# A nanobody on the acidic face of ribosomal protein uL22

The surface this nanobody covers is mostly helical, with a short connecting loop and many acidic side chains set around a few nonpolar ones. It belongs to large ribosomal subunit protein uL22 from Coxiella burnetii. All structures and outcomes here are computed predictions, untested by experiment.

Target sequence: MEVAAKLKYARISAQKARLVADQVRGLGAEQAVNLLRFSNKKAAALMKKVLDSAIANAEHNEGADIDELKVSTVMVDEGPSARRFHARARGRANQILKRTCHITVKVSDSQVEND

Starting nanobody: EVQLVESGGGLVQPGGSLRLSCAASGFSFDRHDSIHWVRRAPGKGEELVARLILLVDKTYYADSVKGRFTISADISKNTAYLQMNSLRVEDTAVYYCARRPSRRLRREYGGKFFHWGQGTLVTVSS

A model of the two together, with the target as the first chain:
């Protein structure tokens, strides 16, 4: 079984999110939760929200055993970027580009593992 | 022996509040467990009232109690709670605490296994 959760328009660059995604891909659910919980990165906090939802949905909707879940997929897609404007600044942003991304986390259990 | 003991039930008027407790003994709540509050009204089947998924601290509620009931747990006290506010006559039931154990424990017992307490009666009437 595989269950996904997604956060659209996360206020973090895709590059920063992908660094955290690489850290958790393939880990057991508890390992991934703990890694993200103790990270001080903004991307980790956002990633943890998505991971927590995927884990909870797997247990609640599919009856999955949490001790068997692994992070099977972490996808980060670039989202739209926005510029901030001063009240008087015509044709110029505040020189700050606000990047976004879409984060998808999938968790799965082993359907073939012997009990 | 694994045991769950519910307490905190009683007689309360409509609009009142109660807090139910579920104390575990013979085991400690595991982060891989989920905790459930289930109720059975006279002449009716079981209704799942609330679920708490301990690893990620996520909650689920029946529509009939959403916004009025809150499930929580204190792992250090090995105790789960159900805060019930704005109680209605239709909330009258025996309330049971139930635990879904980890796969390791269920494998020992041959499949899915829930531990239940004996229940605590909540009566809401004028």
């Amino acid at each position: 079984m595989e269950v996904a959760a997604k956060l659209k328009y996360a206020r973090i660059s895709a590059q920063k999110a992908r660094l955290v995604a690489d850290q958790v891909r393939g880990l057991g659910a508890e390992q991934a939760v703990n890694l993200l919980r103790f990270s001080n990165k903004k991307a980790a906090a956002l990633m943890k929200k998505v991971l927590d939802s995927a884990i909870a949905n797997a247990e609640h909707n599919e009856g999955a055993d949490i001790d068997e879940l692994k992070v099977s997929t972490v996808m980060v897609d670039e989202g739209p970027s926005a510029r901030r404007f001063h009240a008087r600044a015509r044709g110029r942003a505040n020189q700050i580009l606000k990047r976004t991304c879409h984060i998808t986390v999938k968790v799965s259990d082993s359907q073939v593992e012997n009990d | 022996e694994v045991q769950l003991v519910e307490s905190g039930g009683g007689l309360v008027q409509p609009g009142g509040s109660l807090r139910l407790s579920c104390a575990a003994s013979g085991f400690s709540f595991d982060r891989h467990d989920s905790i459930h509050w289930v109720r059975r009204a006279p002449g009716k089947g079981e209704e799942l009232v609330a679920r708490l998924i301990l690893l990620v601290d996520k909650t689920y509620y029946a529509d009939s109690v959403k916004g009025r009931f809150t499930i929580s747990a204190d792992i250090s006290k090995n105790t789960a709670y159900l805060q019930m506010n704005s109680l209605r006559v239709e909330d009258t039931a025996v309330y049971y605490c139930a635990r879904r154990p980890s796969r390791r424990l269920r494998r020992e017992y041959g499949g899915k296994f829930f531990h239940w307490g004996q229940g605590t009666l909540v009566t809401v009437s004028s």

Numbering runs sequentially along each chain and follows no antibody scheme. All changes are in the binder, whose binding loops are CDR1, CDR2 and CDR3. Each candidate is made from, and compared with, the reference: the best design so far, initially the starting nanobody.

## CDR1 beside target Glu30

The first candidate changes His32 to Leu. The histidine hydrogen-bonds to target Glu30 and rests against Ile66 and Asp67. The modelled interaction gets stronger, and Leu32 enters the reference. The leucine lies against target Glu30, while binder Leu55 trades target Ala29 and Ile66 for Val33. Nonpolar packing may suit this spot better than the hydrogen bond does.

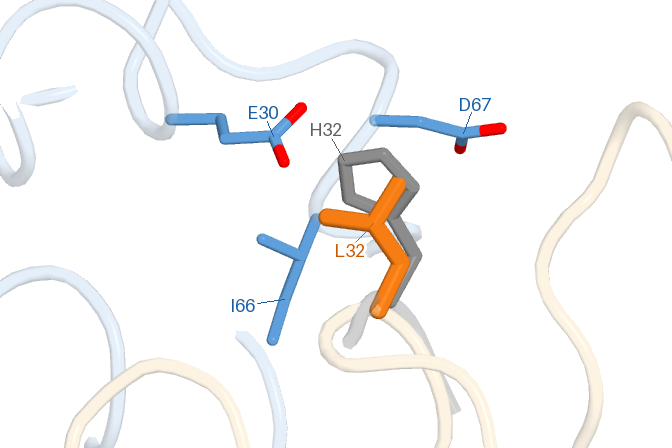
His32 to Leu beside target Glu30, Ile66 and Asp67, with the old side chain gray, the new one orange and target residues blue. Only one of the repeated predictions is pictured each time, with dashes for its possible hydrogen bonds; the discussion ignores those that don't recur across predictions.

## Around target Glu59 and the acidic stretch beyond

Next come Ser34 to His and Lys58 to Asn. The serine hydrogen-bonds to target Glu59, and the lysine lies across target Asp52 and Ala56. Computed binding goes down sharply, and the binder cannot be placed reliably. A ring may crowd the serine's space, or asparagine may be too short to replace lysine; the pairing leaves both possibilities open.

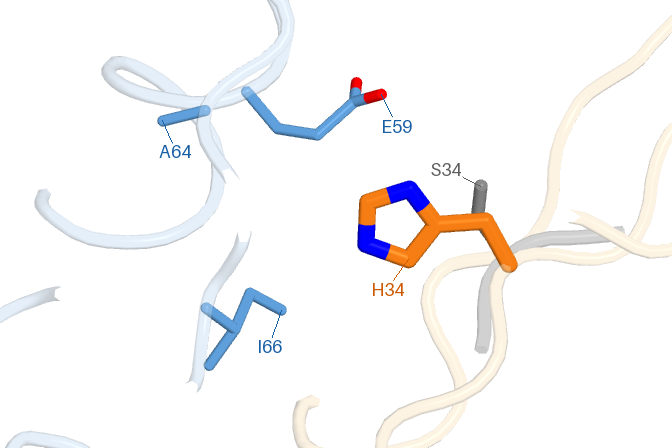
Ser34 to His, with target Glu59, Ala64 and Ile66.

In CDR3, Arg100 to Asn accompanies Arg103 to His. Arg100 forms salt bridges with target Glu59 and Asp65 and hydrogen-bonds to the backbone of Gly63 and Ala64. Arg103 leans on target Asp65 and Glu68, pairs with Asp115, and bonds through its own backbone to Asp67. This candidate is predicted to bind worse. Asn100 holds only a hydrogen bond to target Glu59, whereas His103 keeps most of its predecessor's contacts, making position 100 the likelier cause.

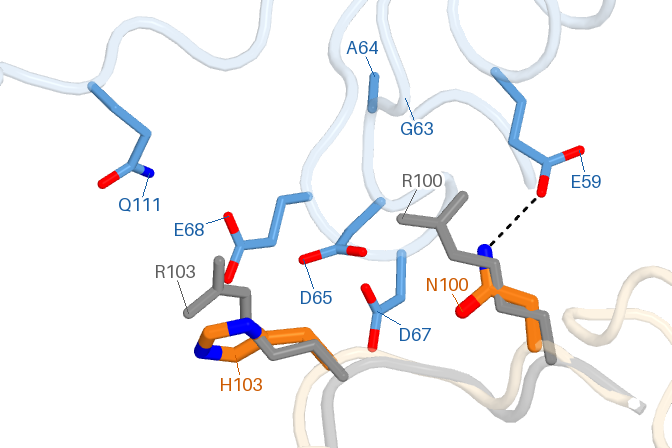
Arg100 to Asn and Arg103 to His, with target residues including Glu59, Asp65, Asp67 and Glu68.

Ser102 to Thr adds a methyl group to a residue that just grazes target Asp67. The modelled interaction gets weaker. Threonine does press against Asp67, but binder Arg103 loses its backbone hydrogen bond there, and binder Arg31 loses its salt bridge to target Glu30. The branched side chain may nudge the loop out of position.

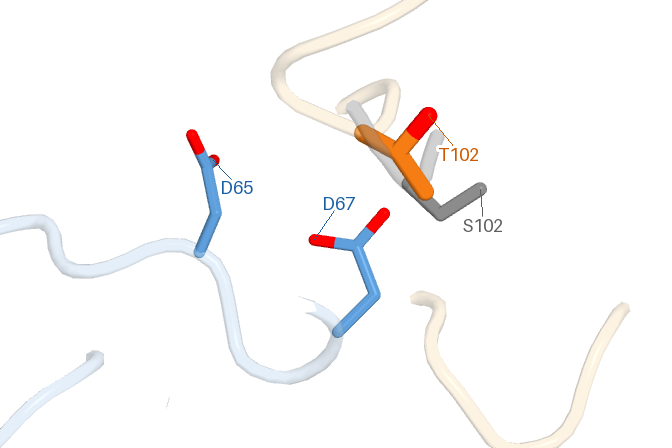
Ser102 to Thr, near target Asp65 and Asp67.

## CDR2 on the helices

Val56 to Tyr is paired with Arg103 to Asn. The valine sits on target Asp52 and Ile55, while the arginine contacts target Asp65, Asp67, Glu68 and Asp115. Computed binding goes far down, with no dependable arrangement of the complex. Tyrosine may be too large to sit against the helix, though the lost positive charge could contribute.

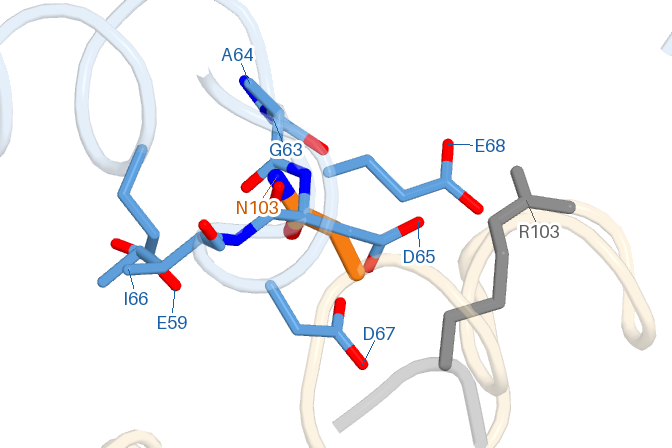
Arg103 to Asn, laid onto the earlier design's pose, near target Glu59 and Gly63 through Glu68.

Another candidate combines Leu55 to Trp with Lys58 to Gln. Leu55 touches target Glu30 and Val33, its backbone hydrogen-bonding to Arg37, and Lys58 covers target Asp52 and Ala56. The result is predicted to bind much worse, and its position on the target is uncertain. Either tryptophan's bulk or the removal of a positive charge beside an aspartate could be responsible.

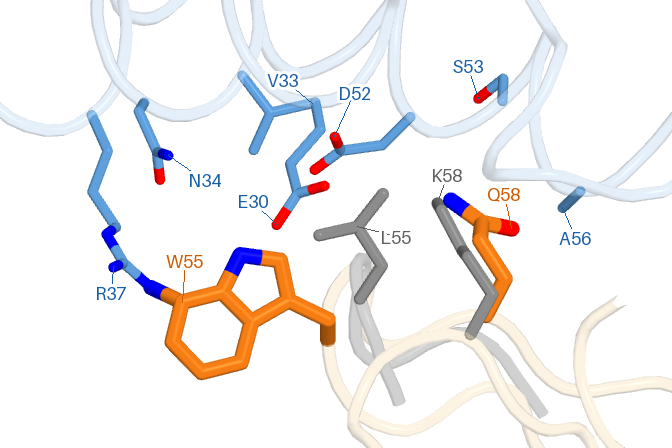
Leu55 to Trp and Lys58 to Gln, with target residues including Glu30, Val33, Arg37, Asp52 and Ala56.

Ile53 to Gly removes a side chain that rests on target Ala56 and Glu59. The modelled interaction gets much weaker, and no trustworthy pose emerges. Here a single change is responsible: glycine probably leaves a gap against the helix and may also loosen CDR2.

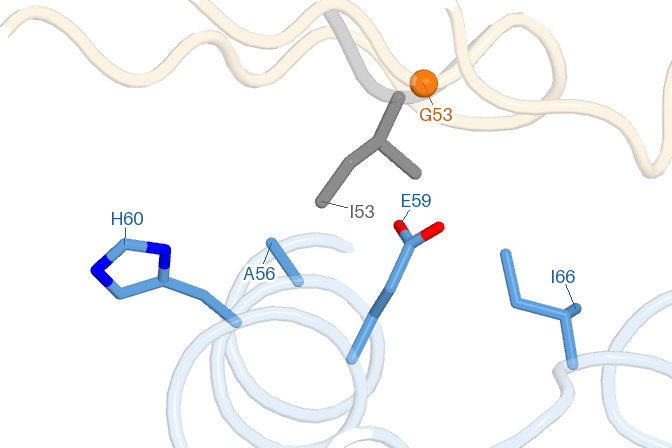
Ile53 to Gly, facing target Ala56, Glu59, His60 and Ile66.

## The rim of the interface

Arg31 to Thr replaces a residue that touches target Glu30 and forms a salt bridge with it. Computed binding is about the same, so the reference keeps arginine. Threonine only brushes the glutamate, suggesting that this bridge adds little, as is common when water competes for exposed charges.

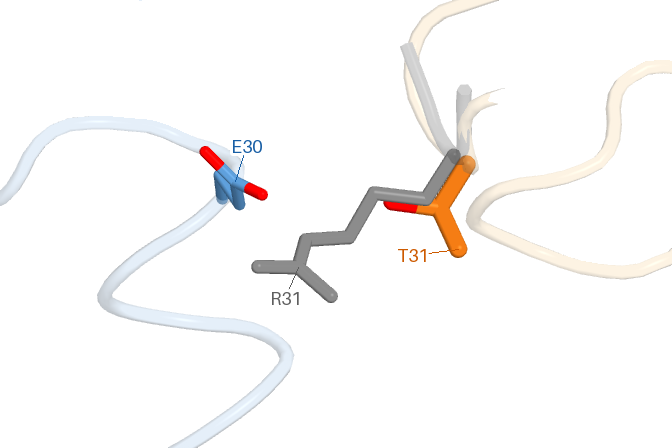
Arg31 to Thr, beside target Glu30.

Ser28 to Thr and Leu105 to Ala alter residues with no consistent target contact. The candidate is predicted to bind better, and both changes join Leu32 in the reference. Neither new residue engages the target steadily, and binder Arg31 stops resting on target Glu30. The contacts do not explain the gain, and neither change can be credited alone.

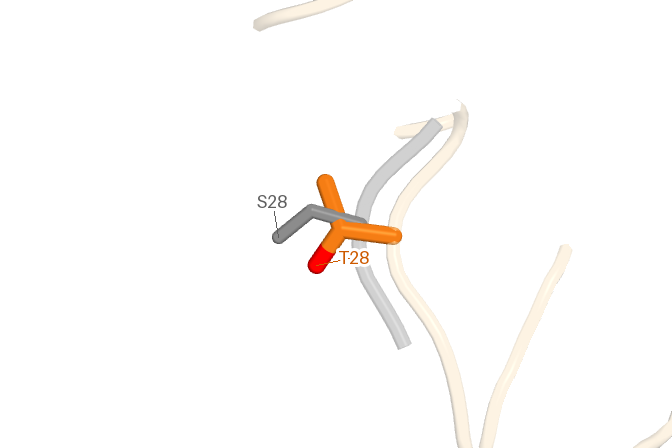
Ser28 to Thr, with no target residue close enough to draw.

## From target Ala56 to Glu68

Arg100 to Lys comes with Arg103 to Asn. Arg100 engages target Glu59, Gly63, Ala64 and Asp65, while Arg103 engages target Asp65, Asp67 and Glu68. Computed binding goes down. Lysine keeps the bridge to target Glu59 and the backbone hydrogen bonds, and asparagine hydrogen-bonds to target Glu68, but both positions lose their salt bridges to Asp65. Lysine's compact tip probably cannot span the acids as arginine's broad guanidinium group does, although either change may carry the cost.

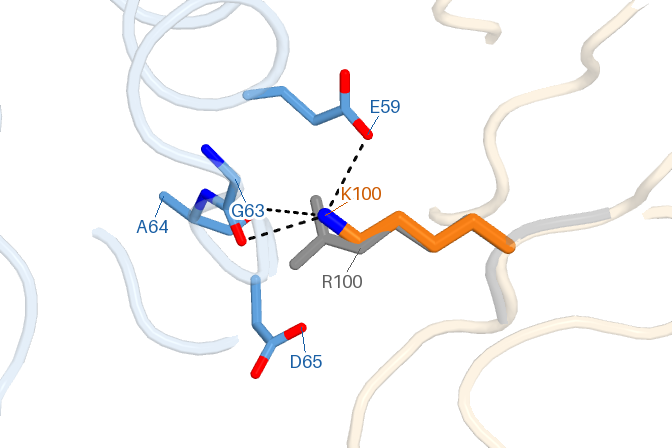
Arg100 to Lys, among target Glu59, Gly63, Ala64 and Asp65.

The next pair is Ile53 to Met and Arg106 to Gly. The isoleucine lies on target Ala56 and Glu59, and the arginine pairs with target Asp65. The modelled interaction becomes far weaker. Methionine keeps the old packing and also reaches target Ile55 and Ile66, while glycine makes no lasting contact. The missing salt bridge and a more flexible CDR3 are plausible causes, though methionine may also fit poorly despite its reach.

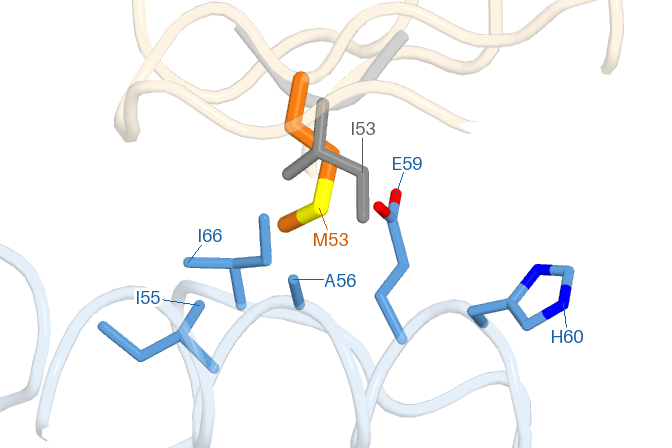
Ile53 to Met, with target Ile55, Ala56, Glu59, His60 and Ile66.

## CDR1 and the base of CDR3

Leu32 to Ser and Asp33 to Asn change neighbors: the leucine touches target Glu30, and the aspartate has no regular target partner. This version is predicted to bind worse. Serine only skims target Ile66 and Asp67, Asn33 remains unengaged, and binder Lys58 loses contact with target Asp52. That fits a preference for nonpolar bulk at position 32, without excluding an effect from position 33.

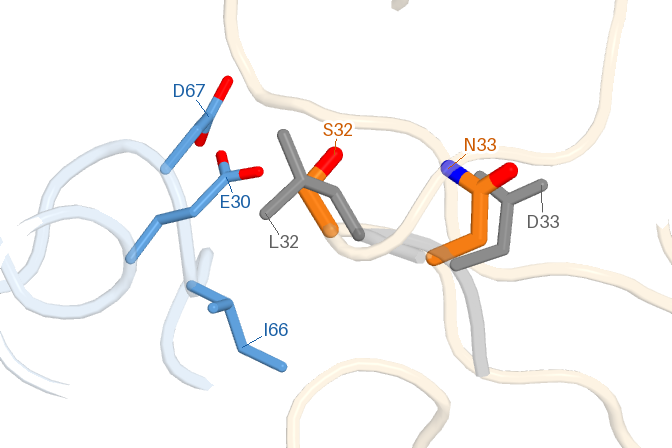
Leu32 to Ser and Asp33 to Asn, near target Glu30, Ile66 and Asp67.

Arg31 to Lys is combined with Phe113 to Leu. In the reference, Arg31 sits near the like-charged target Arg37, and Phe113 scarcely reaches target Gly63. Computed binding goes up, and both changes pass into the reference. Lys31 settles against target Glu30 in a salt bridge, while Leu113 has no stable target contact. Relief of repulsion may help, but threonine at position 31 makes little difference, so an indirect effect of Leu113 is also plausible.

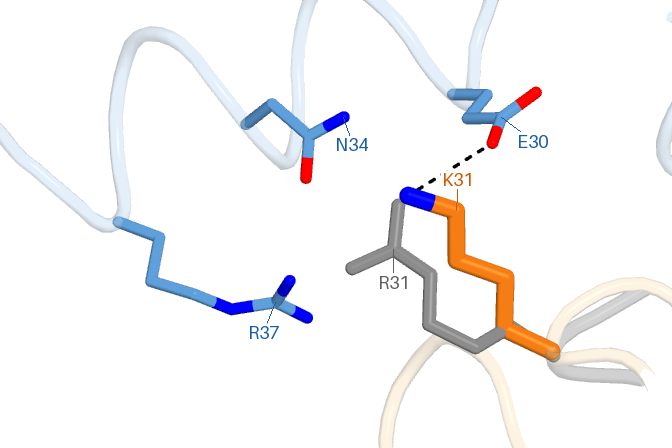
Arg31 to Lys, with target Glu30, Asn34 and Arg37.

## CDR3 at target Asp65

Arg100 to Gln replaces the side chain that bridges target Glu59 and Asp65 and hydrogen-bonds to the backbone of Gly63. The candidate is predicted to bind far worse. Glutamine hardly reaches Glu59, and binder Arg107 loses its bridge to target Glu68. Binder Arg51 picks up a bridge to target Glu59, apparently a poor substitute for charge and reach at position 100.

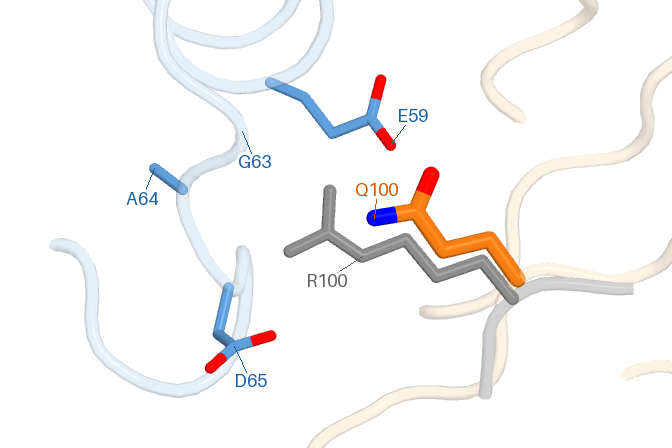
Arg100 to Gln, facing target Glu59, Gly63, Ala64 and Asp65.

Arg106 to Lys preserves the charge of a residue paired with target Asp65. Computed binding goes down steeply. The salt bridge survives, but hydrogen bonds disappear between binder Tyr60 and the target Asn57 backbone, and between the binder Arg104 backbone and target Asp67. Arginine's geometry may help seat the binder, though these shifts only partly explain so large a loss.

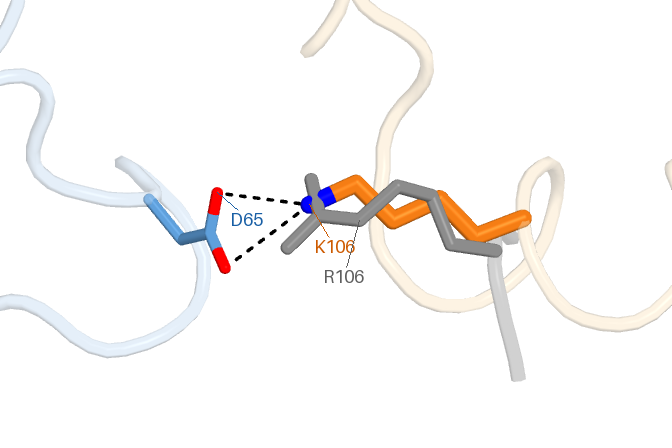
Arg106 to Lys, opposite target Asp65.

## The patch around target Val33

Leu55 to Phe puts a ring where leucine meets target Glu30 and Val33, with a backbone hydrogen bond to Arg37. The modelled interaction is essentially unchanged, and leucine stays. Phenylalanine retains those contacts and adds target Ile66, while binder Arg104 gains salt bridges to target Glu30 and Asp67. The site seems to accommodate the ring, but extra contacts need not improve predicted binding.

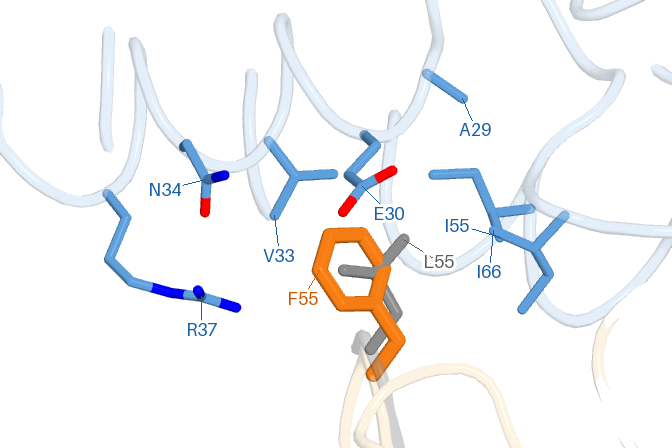
Leu55 to Phe, with target residues including Glu30, Val33, Arg37 and Ile66.

## Charged contacts of CDR3 and CDR1

Arg100 to Ile puts a hydrocarbon side chain where arginine engages target Glu59, Gly63 and Asp65. The modelled interaction gets far weaker. Isoleucine makes only glancing contact with Glu59, and binder Arg107 again loses its bridge to target Glu68. As with glutamine, a shorter, uncharged residue probably leaves this acidic site unsatisfied.

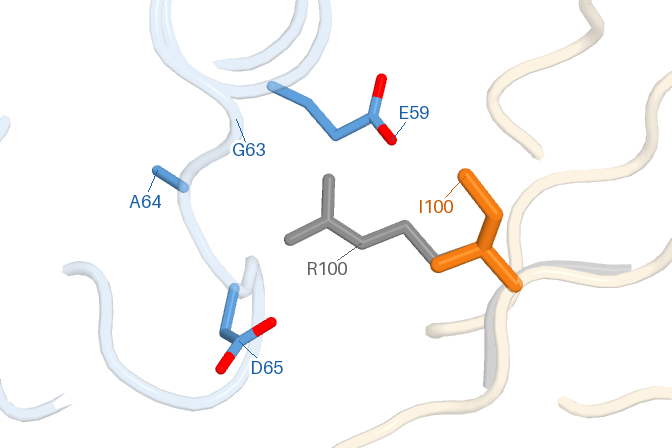
Arg100 to Ile, among target Glu59, Gly63, Ala64 and Asp65.

Lys31 to Arg accompanies Arg103 to His. The lysine pairs with target Glu30, and Arg103 contacts target Asp65 and Asp67 and bridges to Glu68. Computed binding holds roughly level, so the reference stands. Arg31 again lies near target Arg37, while His103 keeps the packing and backbone bond and hydrogen-bonds to target Glu68. Both positions appear tolerant, unless the changes offset each other.

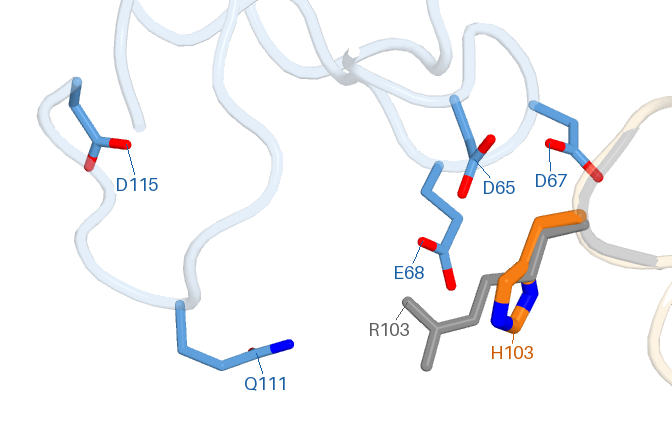
Arg103 to His, with target Asp65, Asp67, Glu68, Gln111 and Asp115.

## The whole interface

The best design of the series carries Ser28 to Thr, Arg31 to Lys, His32 to Leu, Leu105 to Ala and Phe113 to Leu. It is predicted to bind far better than the start, with a confidently modelled interface.

Its sequence: EVQLVESGGGLVQPGGSLRLSCAASGFTFDKLDSIHWVRRAPGKGEELVARLILLVDKTYYADSVKGRFTISADISKNTAYLQMNSLRVEDTAVYYCARRPSRRARREYGGKLFHWGQGTLVTVSS

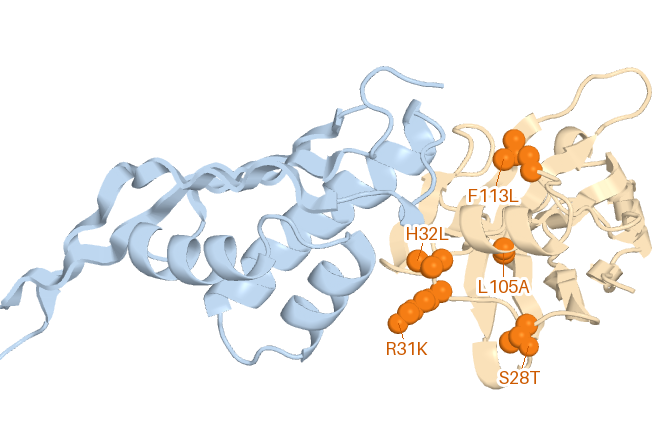
The whole final complex, with the target pale blue, the binder pale orange and side chains that differ from the start as orange spheres.

The predictions favor a binder that meets target Glu59 and Asp65 with arginines, at positions 100 and 106; at 106, even lysine falls well short. They also favor nonpolar side chains at binder positions 53 and 32, with isoleucine on target Ala56 and leucine beside target Glu30. Binder position 55 accepts leucine or phenylalanine, and positions 31 and 103 allow some variety. Keeping binder Ser34, Val56 and Lys58 looks prudent, although that evidence comes only from paired changes. The changes to avoid are those that shorten or neutralize Arg100 or Arg106, remove the side chain at 53, or put threonine in place of the small serine at 102.